The target is the PRC barrel domain of ribosome maturation factor RimM from Prosthecochloris aestuarii.

Target sequence: PPDTAYIHDLVGLRVLDEDCREIGVIRDVLKLPAHEVYEIAAGDKIVLVPAIEEFVVETDLEKGEMTIRRFDEF

Starting antibody Fv, numbered sequentially along each chain: VH: QVQLVQSGAEVKKPGASVKVSCKAFGYTFTDYDMHWVRQAPGQGLEWVGWIDPGNGVTNYAQKFQGRVTMTRDTSISTAYMELSRLRSDDTAVYYCARALNHFGELGIWGQGTMVTVSS VL: DIQMTQSPSSVSASVGDRVTIACRASESIQILLNWYQQRPGKAPQLLIYAASELHSGVPSRFSGSGSGTDFTLTINSLQPEDFATYYCQQRQSRPYTFGGGTKLEIK

Modelled complex:
């Protein structure tokens, strides 16, 4: 089964905060039992963000962007 | 079902090159990075590098930079690792391994290819 | 490069025993830590990813824990097929280095 097919579409997306400032790029997606975790390359750090509505505001594949709230808490 | 099949054992002299192949079955070859890991006799595992088979982008451990080249042929779902200017301490089993998610969790391994470098 | 240090380098144990293997990273790798089992003459097999998540098909007697720099693999009630060498590997940053391995031998 193609359980990772959509991950290709997510890897490389520009990650923005709610003020539209670019904070990083999706490096990979961890598929955990309860939820996915986005691995975000932010400068020379990797930040792990749960893929849940609390943090993920919008994913826009046409623009190649993902908006994350509360990024400063990671 | 999902499997990686590697080319057969090689015996080489110092200074030569070796090219190991890794053919993928049972999945979309271009969707997952292919890693190469080696293991000298009686020793632990050593990461050599990876290739993104979709676009051909590679990353090599610094130790191998300048001597290793990773390529692929998407038409036959095959990845290659070539190591040049061989020396005796390159004697090892060379594995290809596919990540589960995209990077790093090496869930599918080839059977290994023994490369022996001796004069 | 991130150094991965495993201890002990070898351990002798009996069927039915509980064994704990340690892995330490030279800097934080968060939870980006994999464990592999390698039986003699075979390719490694993934046991655990993300420090604590069992890979599909891995028996529940295996468990992993830890975050940051200190990690453990625990095997409860050893079975004959568990006598193998175990490796940790970080994937925080390239090169994705492995620990030196822990050989688990029958007592």

Structures and outcomes alike are computational: a prediction, not an assay, decides each comparison.

Round 1 tries heavy-chain His102Tyr + Phe103Met in CDR-H3. His102 rests against target Ile7 and Val11, while Phe103 meets target Arg27 and hydrogen-bonds through its backbone to Asp28. Predicted binding is about the same, so the starting antibody remains the working design. Tyr102 adds a hydrogen bond to target His8, but heavy-chain Tyr32 loses one to target Thr4, possibly cancelling the gain.

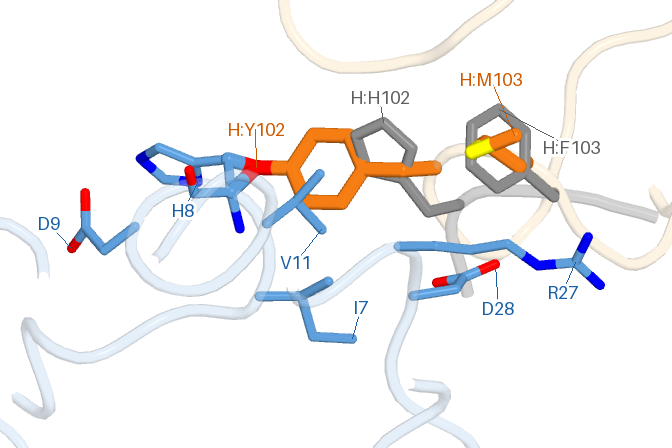
Heavy-chain His102Tyr + Phe103Met near target His8, Val11, Arg27 and Asp28, with old side chains gray, new ones orange and target residues blue. These views use one predicted model apiece and draw its polar contacts as dashes; the text follows the consensus of the predictions, so the two can differ.

Round 2 makes heavy-chain Thr28Ser + Asn101Arg. Thr28 has no stable contact, and Asn101 grazes target Thr4, Ile7, Asp28, Val29 and Lys31. The variant is predicted to bind more weakly. It cannot be placed reliably; arginine may be too long here, or repelled by Lys31.

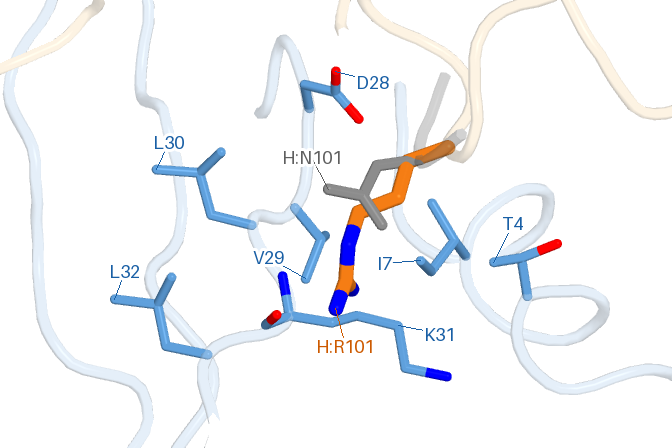
Heavy-chain Asn101Arg, overlaid on the earlier pose, near target Ile7, Asp28 and Lys31.

Round 3 combines heavy-chain Tyr32Leu + Asn101Phe with light-chain Ala50Met + Tyr96Gln. Tyr32 hydrogen-bonds to target Thr4; the other three brush target Ile7, Leu32 and Arg27, respectively. This combination is predicted to bind far more weakly. No dependable pose emerges, perhaps because phenylalanine and methionine crowd sites that held smaller residues.

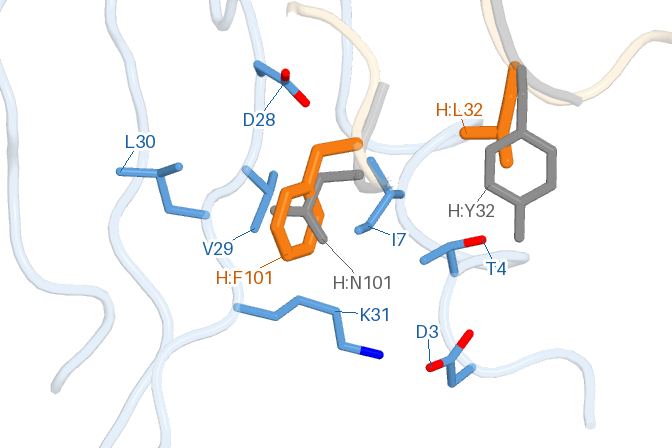
Heavy-chain Tyr32Leu + Asn101Phe, overlaid on the earlier pose, near target Thr4 and Ile7.

Round 4 pairs heavy-chain Asp33Ile with light-chain Tyr96Trp. Asp33 makes no lasting contact, and Tyr96 only skims target Arg27. Predicted to bind more tightly, this becomes the working design. Neither new side chain steadily touches the target, but heavy-chain Gly104 gains a backbone hydrogen bond to target Asp28 while heavy-chain Tyr32 leaves target Thr4. The benefit may come indirectly, through loop positioning.

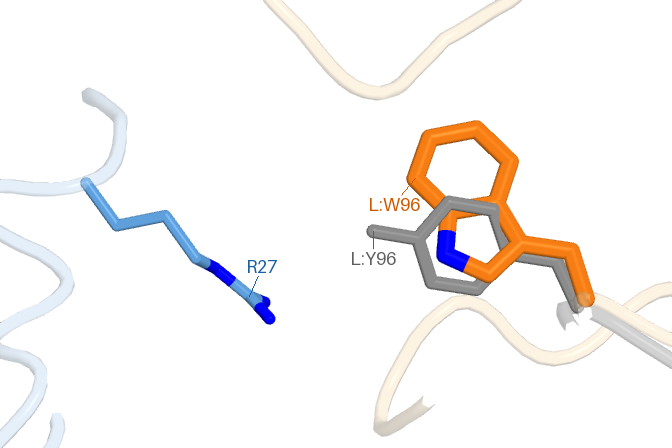
Light-chain Tyr96Trp near target Arg27.

Round 5 tries heavy-chain Asp31Gly + Tyr32Gln with light-chain Ile31Phe + Tyr49Trp. Asp31 and Tyr32 contact the target helix at His8, Ile31 meets target Leu48, and Tyr49 hydrogen-bonds to the backbone of target Lys31. The result is predicted to bind much more weakly. Its placement is uncertain, but losing the Tyr49 hydroxyl and crowding Leu48 are plausible costs.

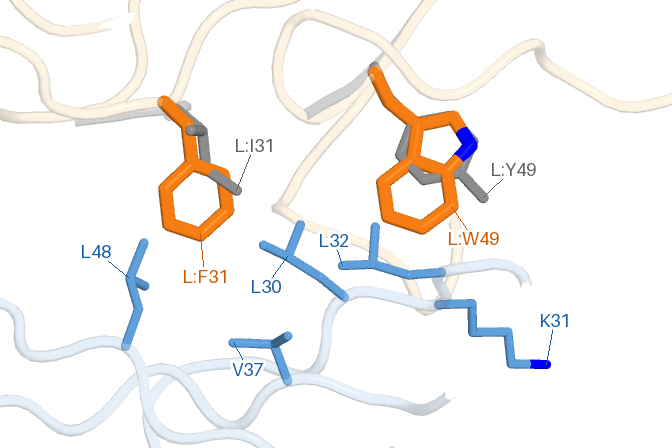
Light-chain Ile31Phe + Tyr49Trp, overlaid on the earlier pose, near target Lys31 and Leu48.

Round 6 brings heavy-chain Asn101Val + Phe103Tyr and light-chain Ile31Lys + Ala50Met. Asn101 touches target Ile7, Phe103 lies along target Arg27 and Asp28, Ile31 covers target Leu48, and Ala50 grazes target Leu30 and Leu32. This set is predicted to bind far more weakly. No convincing complex forms; a charged lysine probably suits Leu48 poorly.

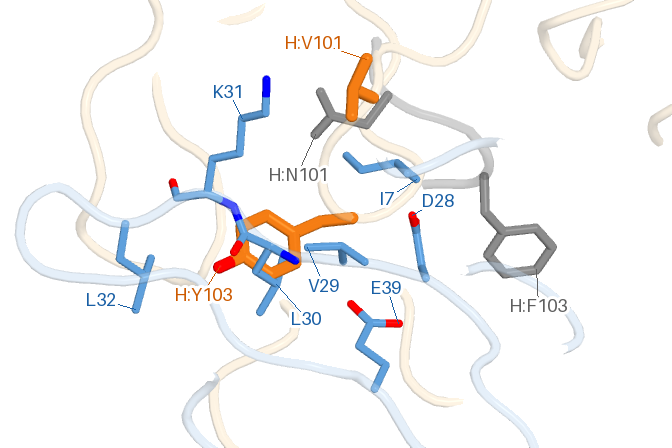
Heavy-chain Asn101Val + Phe103Tyr, overlaid on the earlier pose, near target Ile7 and Asp28.

Round 7 joins the heavy-chain reversion Ile33Asp to light-chain Glu53Met. Ile33 has no steady contact, while Glu53 leans on target Leu32 and Pro33. The pair is predicted to bind much more weakly. Without a reliable pose, contacts cannot explain the loss or assign it to either mutation.

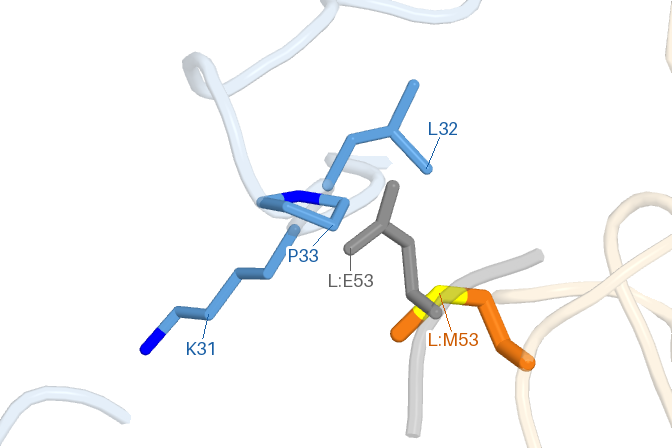
Light-chain Glu53Met near target Lys31, Leu32 and Pro33.

Round 8 tests heavy-chain Ile33Asp + Asn101His + Glu105Ala with light-chain Gln30Ser. Ile33 lacks a stable target partner, Asn101 meets target Ile7, and Glu105 sits near the similarly charged target Asp28 and Glu39. Gln30 hydrogen-bonds to the backbone of target Ile46 and touches Leu48. The variant is predicted to bind far more weakly. Its pose is unresolved; any relief of repulsion seems outweighed, perhaps partly because serine cannot reach Ile46.

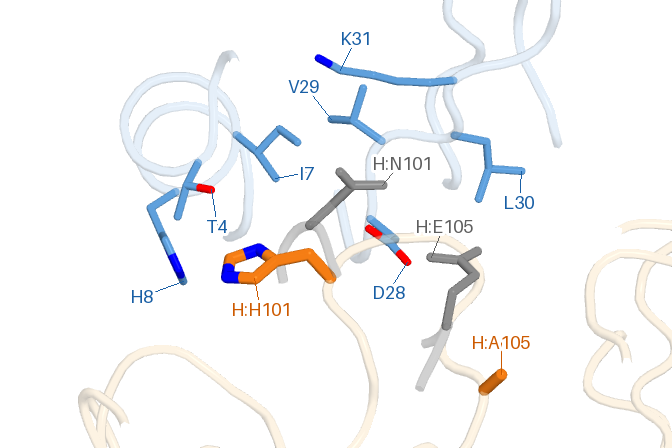
Heavy-chain Asn101His + Glu105Ala near target Ile7, Asp28 and Lys31.

Round 9 makes light-chain Ala50Lys + Gln92Phe. Ala50 lightly touches target Leu30 and Leu32, and Gln92 has a backbone hydrogen bond to target Arg27. With these mutations, the antibody is predicted to bind much more weakly. It finds no clear placement, possibly because lysine brings bulk and charge against the leucines.

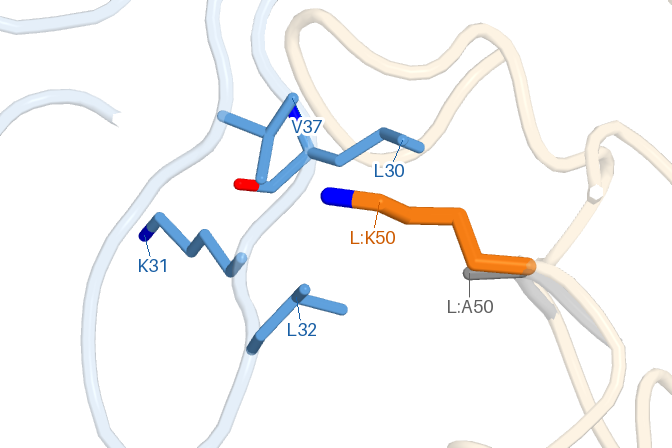
Light-chain Ala50Lys, overlaid on the earlier pose, near target Leu30 and Leu32.

Round 10 combines heavy-chain His102Tyr with light-chain Arg94Thr. His102 contacts target Val11; Arg94 has no persistent contact. The pair is predicted to bind more tightly and is carried forward. Tyr102 stays against Val11, heavy-chain Phe103 loses its backbone bond to target Asp28, and heavy-chain Glu105 no longer sits close to target Glu39. Reduced repulsion may help, though neither mutation is tested alone.

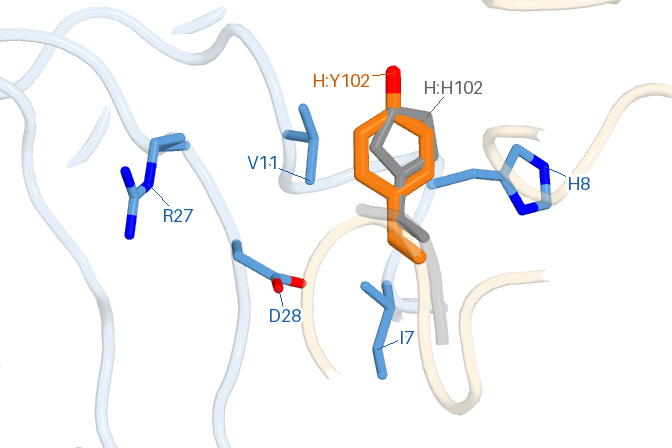
Heavy-chain His102Tyr near target Ile7, His8 and Val11.

Round 11 tries light-chain Leu32Tyr + Arg91Tyr. Leu32 nestles against target Leu30 and Leu48. Arg91 forms salt bridges with target Asp28 and Glu39, plus a backbone hydrogen bond to the like-charged Arg27. This variant is predicted to bind far more weakly. No trustworthy pose remains, and tyrosine's inability to replace the salt bridges is a likely contributor.

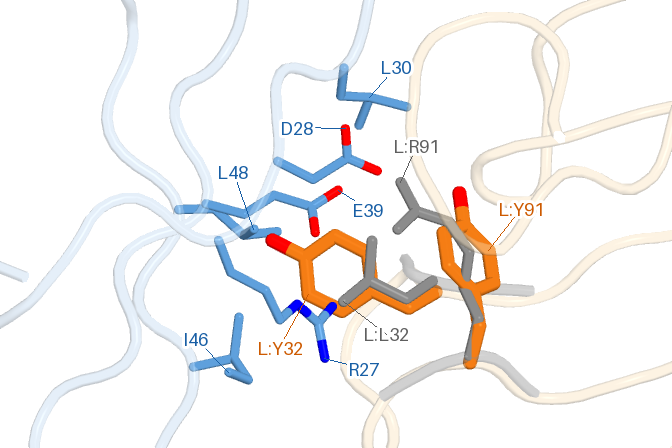
Light-chain Leu32Tyr + Arg91Tyr, overlaid on the earlier pose, near target Asp28, Leu30, Glu39 and Leu48.

Round 12 makes heavy-chain Asp31Ala + Tyr102Phe and light-chain Tyr49Arg + Gln92Leu. The heavy-chain residues touch target His8 and Val11, and the light-chain residues hydrogen-bond to target Lys31 and Arg27, respectively. The antibody is predicted to bind much more weakly. Its new contacts are uncertain, though arginine beside Lys31 could be repelled.

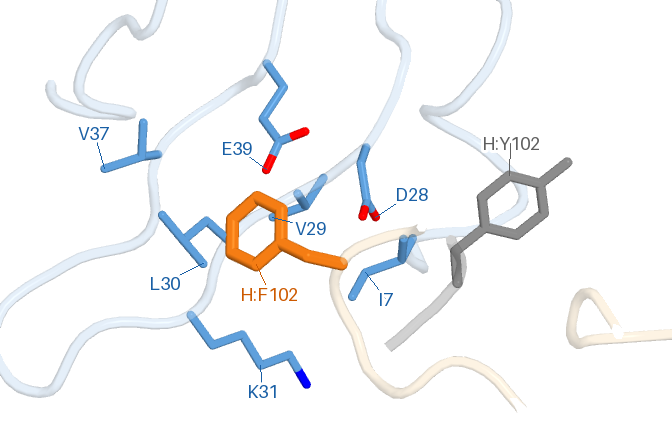
Heavy-chain Tyr102Phe, overlaid on the earlier pose, near target Ile7, Asp28 and Val29.

Round 13 pairs heavy-chain Asn101Arg with light-chain Leu32Trp. Asn101 lies against target Ile7 and Lys31, and Leu32 against target Leu30 and Leu48. The pair is predicted to bind far more weakly. No credible arrangement appears, suggesting that one or both sites lack room for a larger residue.

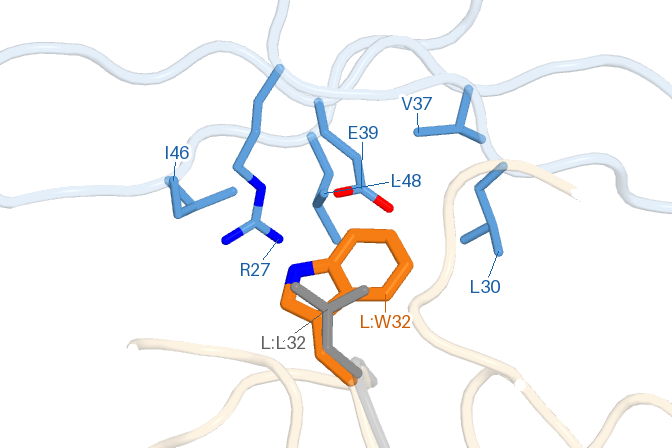
Light-chain Leu32Trp, overlaid on the earlier pose, near target Leu30 and Leu48.

Round 14 tests heavy-chain Val57Asp + Leu100Tyr + Phe103Met with light-chain Ile29Val. Only Phe103 has steady contacts, with target Arg27 and Asp28. The variant is predicted to bind more tightly and becomes the working design. Tyr100 reaches target Pro1, while Met103 keeps the packing and restores the backbone bond to Asp28. An aromatic ring against proline and a flexible methionine may both help, but their effects are not separated.

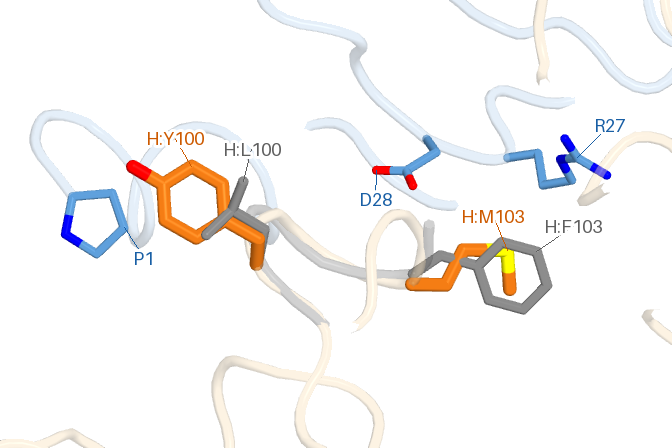
Heavy-chain Leu100Tyr + Phe103Met near target Pro1, Arg27 and Asp28.

Round 15 brings heavy-chain Tyr100Leu + Asn101His + Met103Phe with light-chain Arg91Tyr. Tyr100 touches target Pro1, Asn101 hydrogen-bonds to the backbone of target Val29, Met103 lines target Arg27 and Asp28, and Arg91 pairs with target Asp28 and Glu39. This combination is predicted to bind far more weakly. It has no settled pose, plausibly reflecting lost salt bridges and a disturbed CDR-H3.

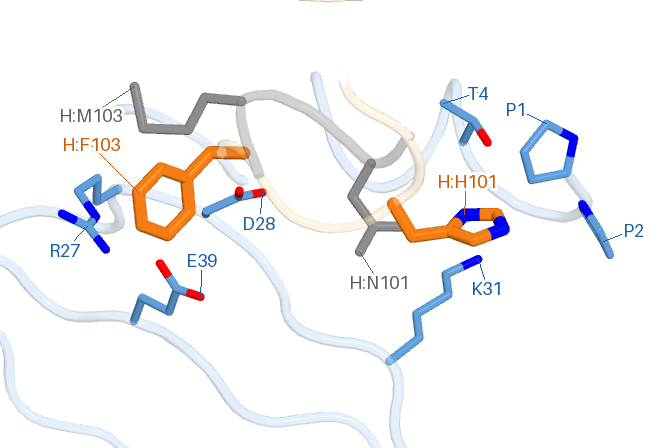
Heavy-chain Asn101His + Met103Phe, overlaid on the earlier pose, near target Arg27, Asp28 and Lys31.

Round 16 makes heavy-chain Asp31Val + Tyr102Leu. Asp31 grazes target Ala5 and His8; Tyr102 covers target His8 and Val11 and has a backbone hydrogen bond to Asp28. The variant is predicted to bind much more weakly. Val31 keeps the glancing contacts, but Leu102 retains only Val11, which suggests that losing the tyrosine is the larger cost.

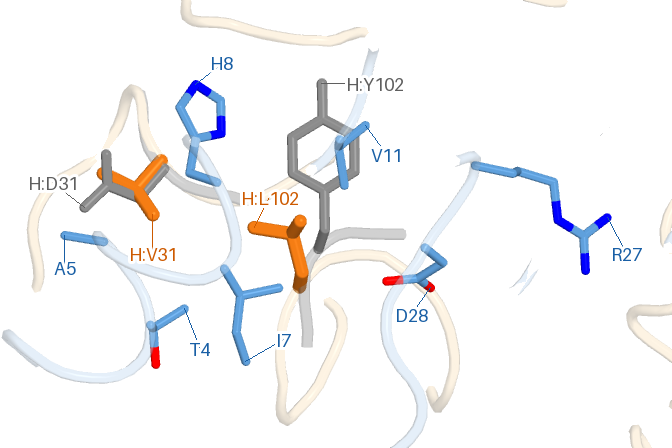
Heavy-chain Asp31Val + Tyr102Leu near target Ala5, His8, Val11 and Asp28.

The best design comes from round 14 and is predicted to bind far more tightly than the start, with moderate confidence in its interface. It carries heavy-chain Asp33Ile + Val57Asp + Leu100Tyr + His102Tyr + Phe103Met and light-chain Ile29Val + Arg94Thr + Tyr96Trp.

Final sequence: VH: QVQLVQSGAEVKKPGASVKVSCKAFGYTFTDYIMHWVRQAPGQGLEWVGWIDPGNGDTNYAQKFQGRVTMTRDTSISTAYMELSRLRSDDTAVYYCARAYNYMGELGIWGQGTMVTVSS VL: DIQMTQSPSSVSASVGDRVTIACRASESVQILLNWYQQRPGKAPQLLIYAASELHSGVPSRFSGSGSGTDFTLTINSLQPEDFATYYCQQRQSTPWTFGGGTKLEIK

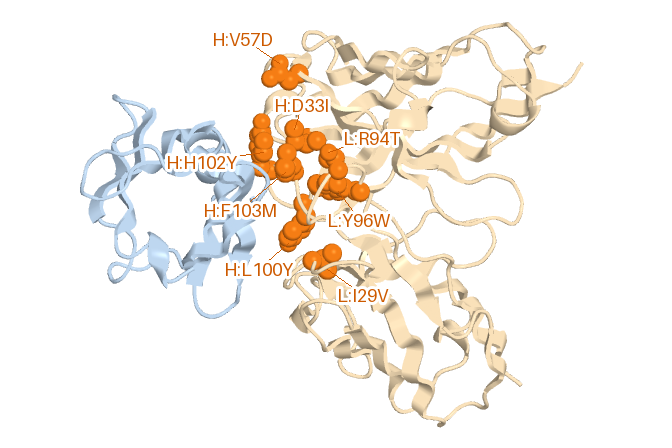
The final complex, with the target pale blue, the binder pale orange and side chains that differ from the start as orange spheres.

The predictions favor a heavy-chain CDR-H3 that spans the target's helix and strand: aromatic Tyr100 on target Pro1, compact, polar Asn101 at target Ile7 and Val29, aromatic Tyr102 over target His8 and Val11, and Met103 along target Arg27. The backbone of heavy-chain residues 102 to 104 hydrogen-bonds to target Asp28, while heavy-chain Tyr32 bonds to target Thr4.

On the light chain, they favor positive Arg91 against target Asp28 and Glu39, and modestly sized nonpolar Ile31, Leu32 and Ala50 over target Leu48 and Leu30. Light-chain Gln30, Tyr49 and Gln92 supply hydrogen bonds, and Glu53 rests on target Leu32 and Pro33. Heavy-chain Ile33 and light-chain Trp96 are favored as a pair despite making no steady contact.

The predictions disfavor replacing heavy-chain Asn101, removing the charge of light-chain Arg91, and putting bulky or charged residues against the target's leucines. Because every round changes several residues, these individual preferences remain inferences.